# Which side chains suit the surface around an exposed phenylalanine?

A phenylalanine on a short helix stands out on this target, the restriction endonuclease type IV Mrr domain-containing protein from unclassified Richelia. Around it lie greasy loop residues, exposed backbone and several acids. What should a small helical binder place against such a surface?

Target: MLEVKNNYYLIADEYGTPELKISNLLRAFSSCPQKLGEGYKEVGLGLFTDEPQLSFLDFYLKQGEKLIIGEIRNYPVLNLDVATSIQEELKVSMQEANAQEAILIVPSIVSTEIQDYLKQHNIIVWDIEDIQVIEEIRNNLIKETVPIQQLAHA

Starting design: MREDRYDLYFIIRRSLKRVLRDGRGWRRIRRELLRYLERRARRNPEAEEMARRLEAEGDFTDYRDFIYFILQLLRDFNDDRLRRFIEYIRRRLR

Backbone model:
Amino acid sequence: MLEVKNNYYLIADEYGTPELKISNLLRAFSSCPQKLGEGYKEVGLGLFTDEPQLSFLDFYLKQGEKLIIGEIRNYPVLNLDVATSIQEELKVSMQEANAQEAILIVPSIVSTEIQDYLKQHNIIVWDIEDIQVIEEIRNNLIKETVPIQQLAHA
Amino acid sequence: MREDRYDLYFIIRRSLKRVLRDGRGWRRIRRELLRYLERRARRNPEAEEMARRLEAEGDFTDYRDFIYFILQLLRDFNDDRLRRFIEYIRRRLR
Repeated sequence: MLEVKNNYYLIADEYGTPELKISNLLRAFSSCPQKLGEGYKEVGLGLFTDEPQLSFLDFYLKQGEKLIIGEIRNYPVLNLDVATSIQEELKVSMQEANAQEAILIVPSIVSTEIQDYLKQHNIIVWDIEDIQVIEEIRNNLIKETVPIQQLAHA
Repeated sequence: MREDRYDLYFIIRRSLKRVLRDGRGWRRIRRELLRYLERRARRNPEAEEMARRLEAEGDFTDYRDFIYFILQLLRDFNDDRLRRFIEYIRRRLR
């Protein structure tokens, strides 16, 4: 079991809110979506899409012909009441996007019970442990392919 | 500049989505947005101007006034993708 190695994705600070930090993490995979998961052909952000029905989403993935929609929510605790509310919201979003699956990213530990509940509704949770795995993958991409960026100037 | 503008786009858009989901918390969301913009203002003149405008706007009576203000901020970015997002949001407000 991975420990939470630092609280970067848990707090709002000069680098942004948890949601912004996670969005920026996902942006690192836009040129190499297959590194985020087998079969992924695209990692997109709703802000940058040309498809209007996707524009309200935080992100989306395309896996072959399948569209997976994505939402990032900073829930300190994802209990059943909150999970029921987000399940109902994502059901509408999946219908509007013509998608059968959604990913909900939550920068906290989410219980197996809640993850199983959401999975019954075609919603896969990526919690803080998953975020840390994704970050490790991103960091390895930087080491292998990108020269060290200039030191921060501001 | 594009990276700094992306961060601003995301935060403003995120604030809007939160208010649209549940308007009851719009005053807290406004305060959170203002704090973010003020933190960024030291390095981003656009964030400084937005913070000034948001702080100066004292006449919000409900969450719809705040939403229309946020939509105006997004229009000033003058980006085709934001225009499509703004139009989508305007339909949901009706």

The phenylalanine is the target's Phe56. In the starting model, the binder's helix 1 crosses it with Lys17 and Leu20, while helix 5 covers it with Phe85, Tyr88, Ile89 and Arg92. Further along helix 1, Tyr6 and Phe10 meet the target's Leu20 and its neighbors. Structures and binding outcomes alike are computed estimates of interface quality, and no laboratory measurement stands behind them.

Each round changes the parent sequence, meaning the best design so far.

## R14L

What happens when Arg14, on the binder's helix 1, becomes leucine?

Prediction: computed binding goes up, and the mutation joins the parent sequence. Arg14 packs against the target's Glu19 and forms a salt bridge with it, but also sits near the like-charged Arg73. Leu14 keeps only the packing on Glu19. Relief from the repulsion may outweigh the lost salt bridge.

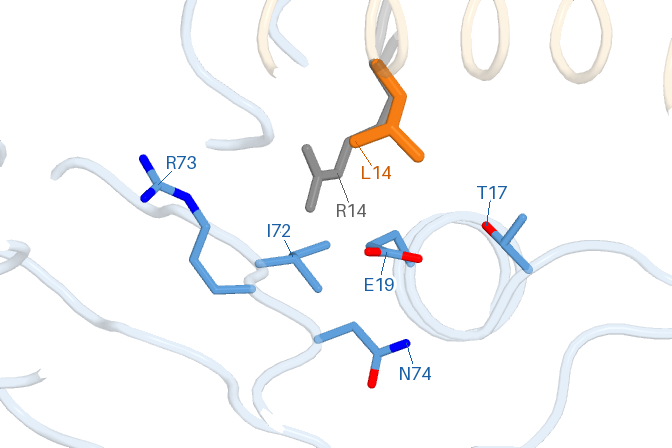
R14L, with the old side chain in gray, the new one in orange and target residues, including Glu19 and Arg73, in blue. In every panel, a dashed line is a polar contact in that particular model; the discussion ignores those that don't recur across predictions.

## K17Y

What if Lys17, in the middle of helix 1, becomes tyrosine?

Prediction: computed binding drops sharply, so the parent sequence stands. Lys17 forms salt bridges with the target's Asp58 and Glu71, packs on Phe56 and hydrogen-bonds to its backbone. With Tyr17, the model no longer settles on a reliable pose. A likely reason is that tyrosine brings no positive charge to the two acids.

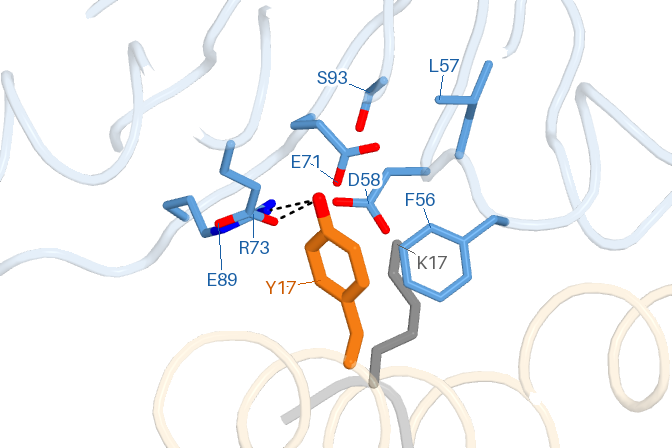
K17Y near the target's Phe56, Asp58 and Glu71.

## Y6F and I11L

How does helix 1 fare with phenylalanine at position 6 and leucine at position 11?

Prediction: computed binding goes down, and neither mutation is kept. Tyr6 hydrogen-bonds to the target's Ser23 and packs on Arg27, Leu45, Leu47 and Phe48. Phe6 loses the hydrogen bond, as expected without a hydroxyl, and the Leu45 contact. Ile11 packs on Thr17 and Leu20, whereas Leu11 only grazes Thr17. The two effects cannot be separated.

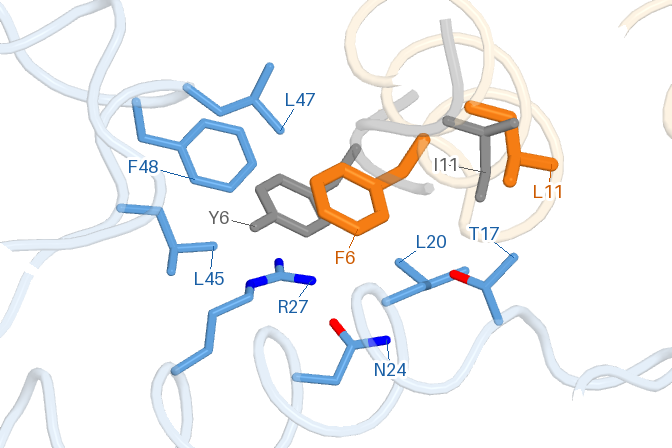
Y6F and I11L beside the target's Thr17, Leu20, Leu47 and Phe48.

## R84K

Does it matter if Arg84, on helix 5, becomes lysine?

Prediction: computed binding holds level, and the parent sequence stays unchanged. Arg84 forms a salt bridge with the target's Asp50; Lys84 makes no lasting contact. That salt bridge therefore seems to add little here.

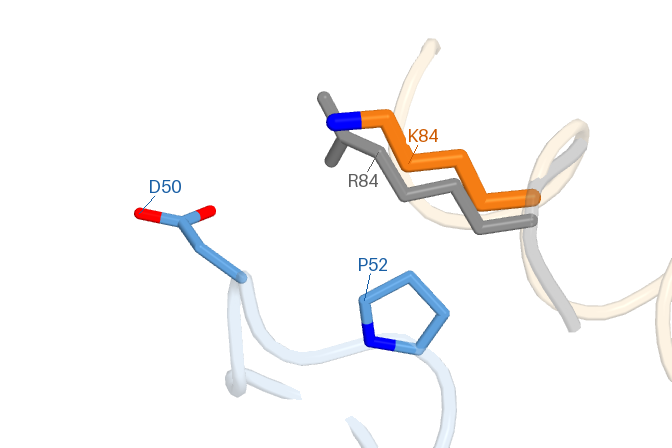
R84K near the target's Asp50 and Pro52.

## R13K and Y36M

What follows when Arg13 on helix 1 becomes lysine and Tyr36 on helix 2 becomes methionine?

Prediction: computed binding climbs steeply, and both mutations enter the parent sequence. Arg13 packs on the target's Leu47 and hydrogen-bonds to the backbone of Ser55. Lys13 instead hydrogen-bonds to the backbone of Gly46, Ser55 and Leu57. Tyr36 only brushes Leu20, while Met36 packs on Thr17. On helix 5, Tyr88 also gains packing on Pro52. Lysine's long, polar-tipped side chain may suit the exposed backbone, but the gain cannot be assigned to either mutation.

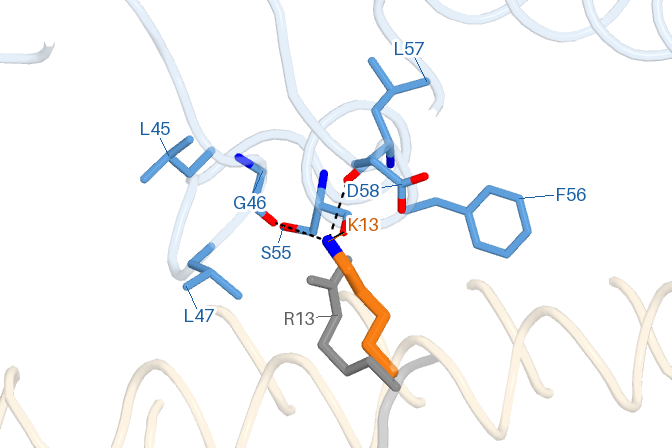
R13K beside the target's Gly46, Leu47, Ser55 and Leu57.

## K13N and R18Q

Can helix 1 take asparagine at position 13 together with glutamine at position 18?

Prediction: computed binding falls steeply, and the parent sequence is retained. Lys13's three hydrogen bonds to target backbone disappear, leaving Asn13 packed on Leu47. Arg18's salt bridge with the target's Glu19 shrinks to a light touch from Gln18. Asparagine's shorter reach and glutamine's missing charge may both contribute, though neither is tested alone.

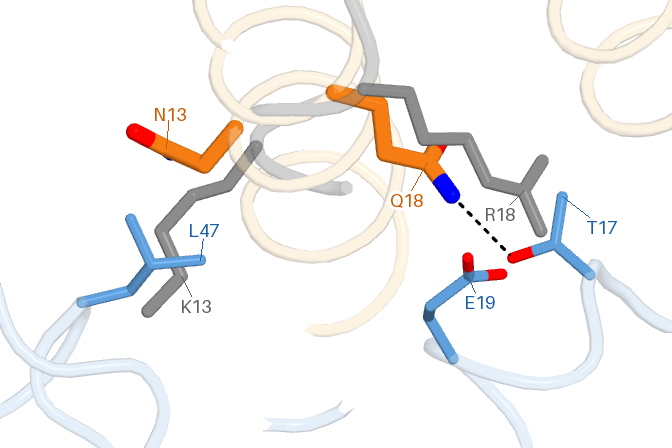
K13N and R18Q near the target's Thr17, Glu19 and Leu47, with the old binder laid onto the new pose.

## I11L and K13H

What if leucine at position 11 is paired with histidine at position 13?

Prediction: computed binding goes down, and the parent sequence remains. Ile11 merely touches the target's Leu20 in this parent, while Leu11 packs on it. His13 gains packing on Leu47 and Phe56 but hydrogen-bonds only to the backbone of Ser55, losing Gly46 and Leu57. Histidine is shorter than lysine, which may explain the narrower reach. The pairing leaves each mutation's share open.

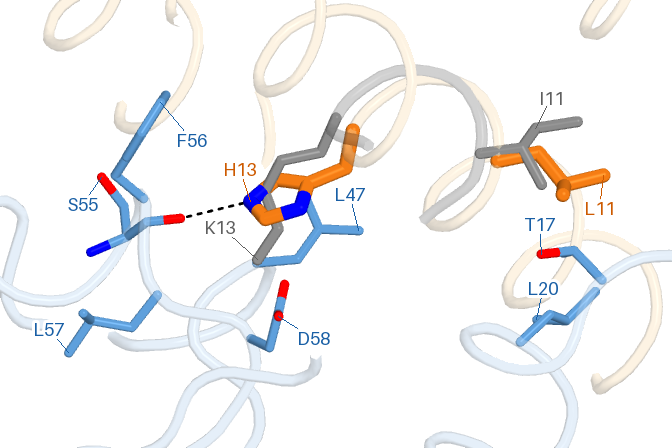
K13H and I11L beside the target's Leu20, Leu47, Ser55 and Phe56.

## R35Q and F85M

How does the model respond to glutamine at position 35 on helix 2 and methionine at position 85 on helix 5?

Prediction: computed binding is essentially unchanged, and the parent sequence is not replaced. Position 35 has no steady target contact before or after. Phe85 packs on the target's Ser55 and Phe56; Met85 packs on Leu47 and Ser55. Methionine is also large and hydrophobic, which may be why it serves about as well.

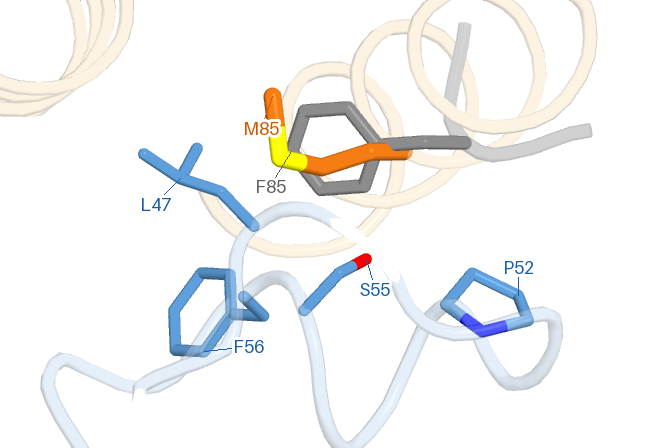
F85M near the target's Leu47, Pro52, Ser55 and Phe56.

## R21K and R40K

Are lysines equivalent to arginines at position 21 on helix 1 and position 40 on helix 2?

Prediction: computed binding drops sharply, and both arginines stay. Arg21 lies against the like-charged Arg73 of the target, while Lys21 forms a salt bridge with Glu89, so the contacts at position 21 do not explain the fall. Arg40 hydrogen-bonds to the backbone of Tyr15, and Lys40 only skims that loop. The lost hydrogen bond may contribute, but the mutations are not separated.

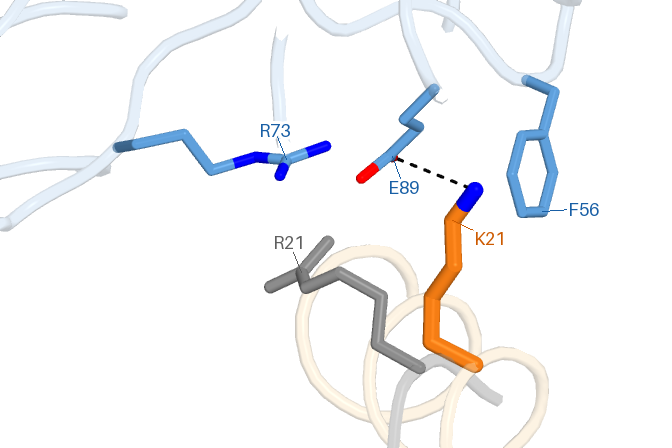
R21K near the target's Phe56, Arg73 and Glu89.

## R18K and F85H

What happens with lysine at position 18 on helix 1 and histidine at position 85 on helix 5?

Prediction: computed binding falls a long way, leaving the parent sequence in place. Lys18 preserves the salt bridge with the target's Glu19. Phe85 packs on Ser55 and Phe56, whereas His85 packs on Leu47 and Ser55. Histidine's greater polarity may suit this greasy patch poorly, but the contacts alone hardly account for so large a drop.

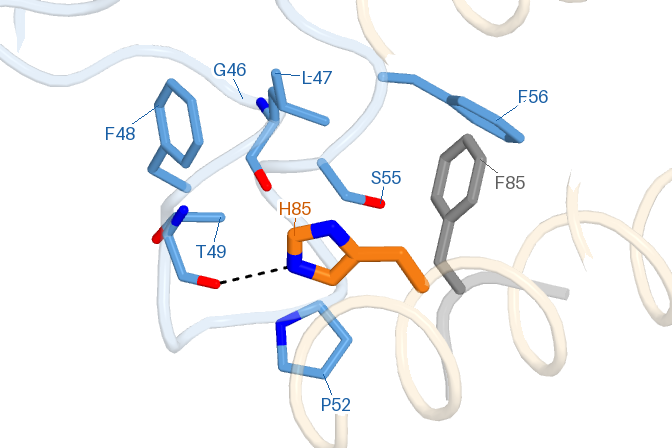
F85H near the target's Leu47, Pro52, Ser55 and Phe56.

## Y88I

Can isoleucine stand in for Tyr88 on helix 5?

Prediction: computed binding goes down, and tyrosine stays in the parent sequence. Tyr88 packs on the target's Pro52, Gln53 and Phe56 and hydrogen-bonds to Glu96. Ile88 packs only on Pro52. Isoleucine has neither the aromatic ring nor the hydroxyl, a plausible reason for the loss.

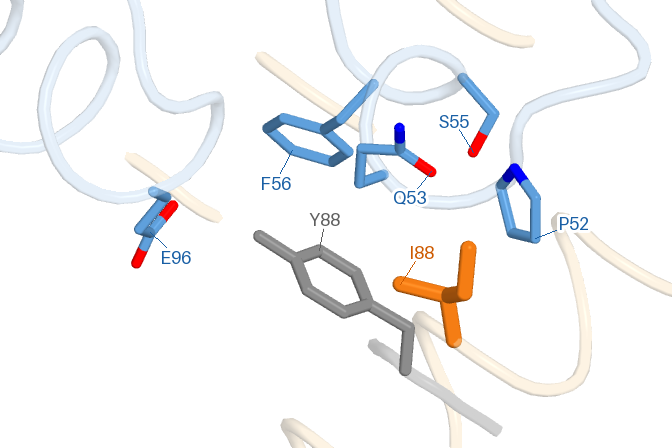
Y88I beside the target's Pro52, Gln53, Phe56 and Glu96.

## F10N and K13M

What if helix 1 carries asparagine at position 10 and methionine at position 13?

Prediction: computed binding collapses, and the parent sequence survives intact. Phe10 packs on the target's Glu19, Leu20 and Ser23, while Lys13 hydrogen-bonds to the backbone of Gly46, Ser55 and Leu57. After the change, the binder has no dependable modelled placement. Swapping a large aromatic for a small polar group may hurt, but position 13 changes too.

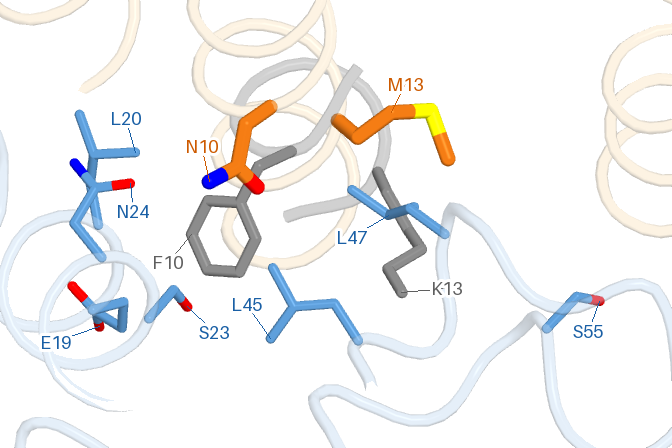
F10N and K13M near the target's Glu19, Leu20, Ser23 and Leu47.

## K17H

Would histidine do the work of Lys17 on helix 1?

Prediction: computed binding plunges, and Lys17 remains. The lysine's salt bridges with the target's Asp58 and Glu71, and its contacts with Phe56, have no trustworthy replacement because the modelled pose is uncertain. Histidine is mostly neutral near physiological pH, so it may answer the two acids too weakly.

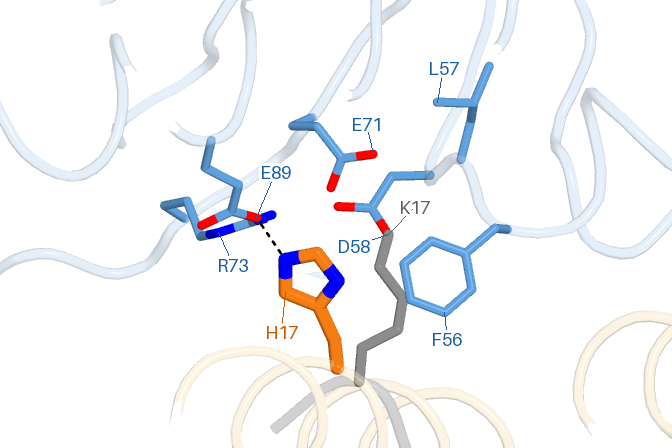
K17H near the target's Phe56, Asp58 and Glu71.

## K13M and R21Y

How does helix 1 perform with methionine at position 13 and tyrosine at position 21?

Prediction: computed binding goes down by a wide margin, and neither mutation is adopted. Met13 packs on the target's Leu47 but loses all of Lys13's hydrogen bonds to backbone. Tyr21 leaves Arg73 and gains packing and a hydrogen bond with Glu89. Methionine's nonpolar character may be costly beside exposed backbone, though the paired change prevents a firm assignment.

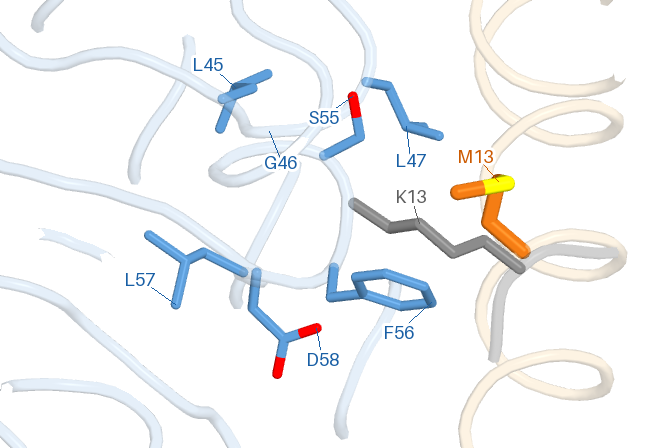
K13M near the target's Gly46, Leu47, Ser55 and Leu57.

## L14D and R81H

What do aspartate at position 14 on helix 1 and histidine at position 81 on helix 5 do together?

Prediction: computed binding sinks sharply, and the parent sequence holds. Leu14 packs on the target's Glu19; Asp14 hydrogen-bonds to Thr17 but places a like charge near Glu19. Arg81 packs on Phe48, Thr49 and Asp50 and hydrogen-bonds to Phe48's backbone, while His81 makes only faint contacts. Repulsion at Glu19 may contribute, but its share is unresolved.

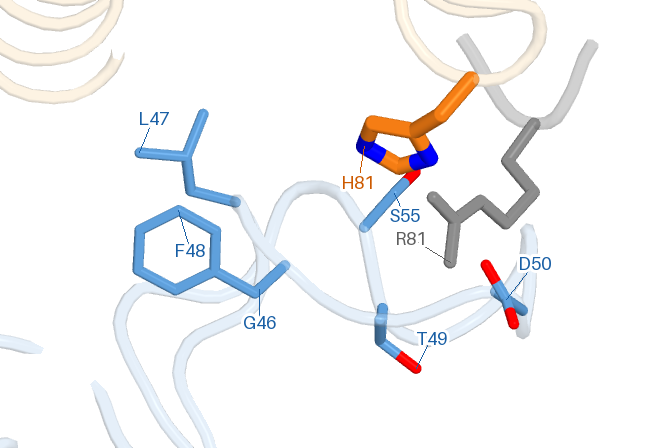
R81H near the target's Leu47, Phe48, Thr49 and Asp50.

## E3Q and M36F

What changes when Glu3 on helix 1 becomes glutamine and Met36 on helix 2 becomes phenylalanine?

Prediction: computed binding goes up, and both mutations replace their predecessors in the parent sequence. Glu3 barely meets the target's Arg27, whereas Gln3 hydrogen-bonds to Asn24 and Arg27. Met36 packs on Thr17; Phe36 packs on Leu20. Arg18 loses its salt bridge with Glu19. Phenylalanine's hydrophobic bulk may suit Leu20, but the gain belongs to the pair.

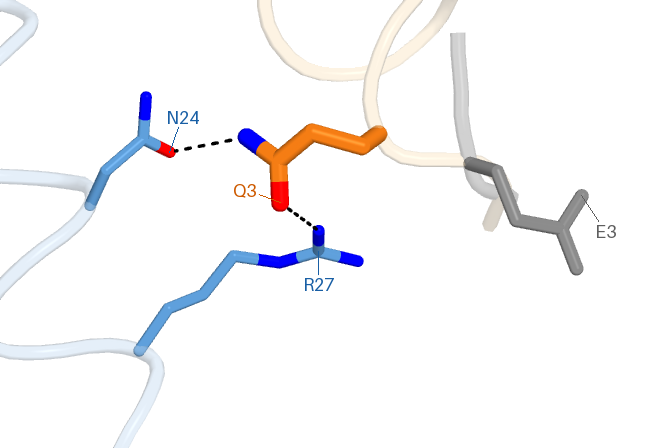
E3Q beside the target's Asn24 and Arg27.

## What does this target want from a binder?

The best design overall carries E3Q, R13K, R14L and Y36F relative to the start, and its computed binding is far higher.

Final design: MRQDRYDLYFIIKLSLKRVLRDGRGWRRIRRELLRFLERRARRNPEAEEMARRLEAEGDFTDYRDFIYFILQLLRDFNDDRLRRFIEYIRRRLR

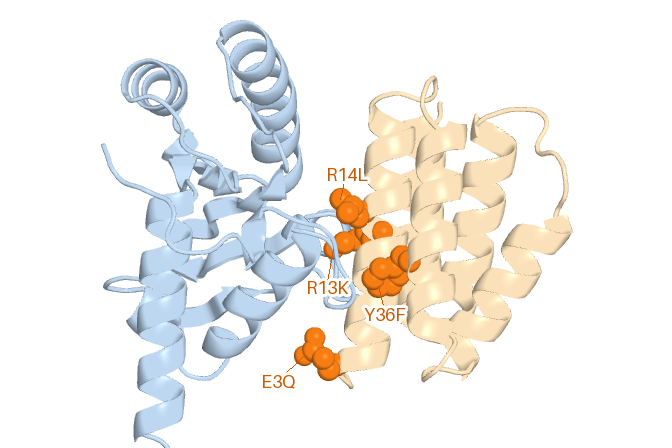
The whole final complex, with the target in pale blue, the binder in pale orange and side chains that differ from the start as orange spheres.

The predictions favor a positive lysine at binder position 17, facing the target's Asp58 and Glu71 beside Phe56. Tyrosine and histidine, each tried alone there, both bring large losses. Lysine also looks best at position 13, where it reaches the backbone of Gly46, Ser55 and Leu57, but every test there includes a second mutation.

Around Phe56, Tyr88 offers an aromatic ring and a hydroxyl, and isoleucine alone is predicted to be worse. Position 85 appears to accept phenylalanine or methionine; histidine is doubtful. Near the target's Leu20, the models favor large hydrophobic side chains at positions 10 and 36, again with paired evidence. Tyr6 probably benefits from keeping its hydroxyl near Ser23.

At position 14, leucine is favored over arginine, and an acid near Glu19 looks unwise. Arg84 tolerates lysine, so its salt bridge seems expendable. Position 21 shows why a new contact is not enough: lysine and tyrosine both engage Glu89, yet both appear in designs predicted to be much weaker.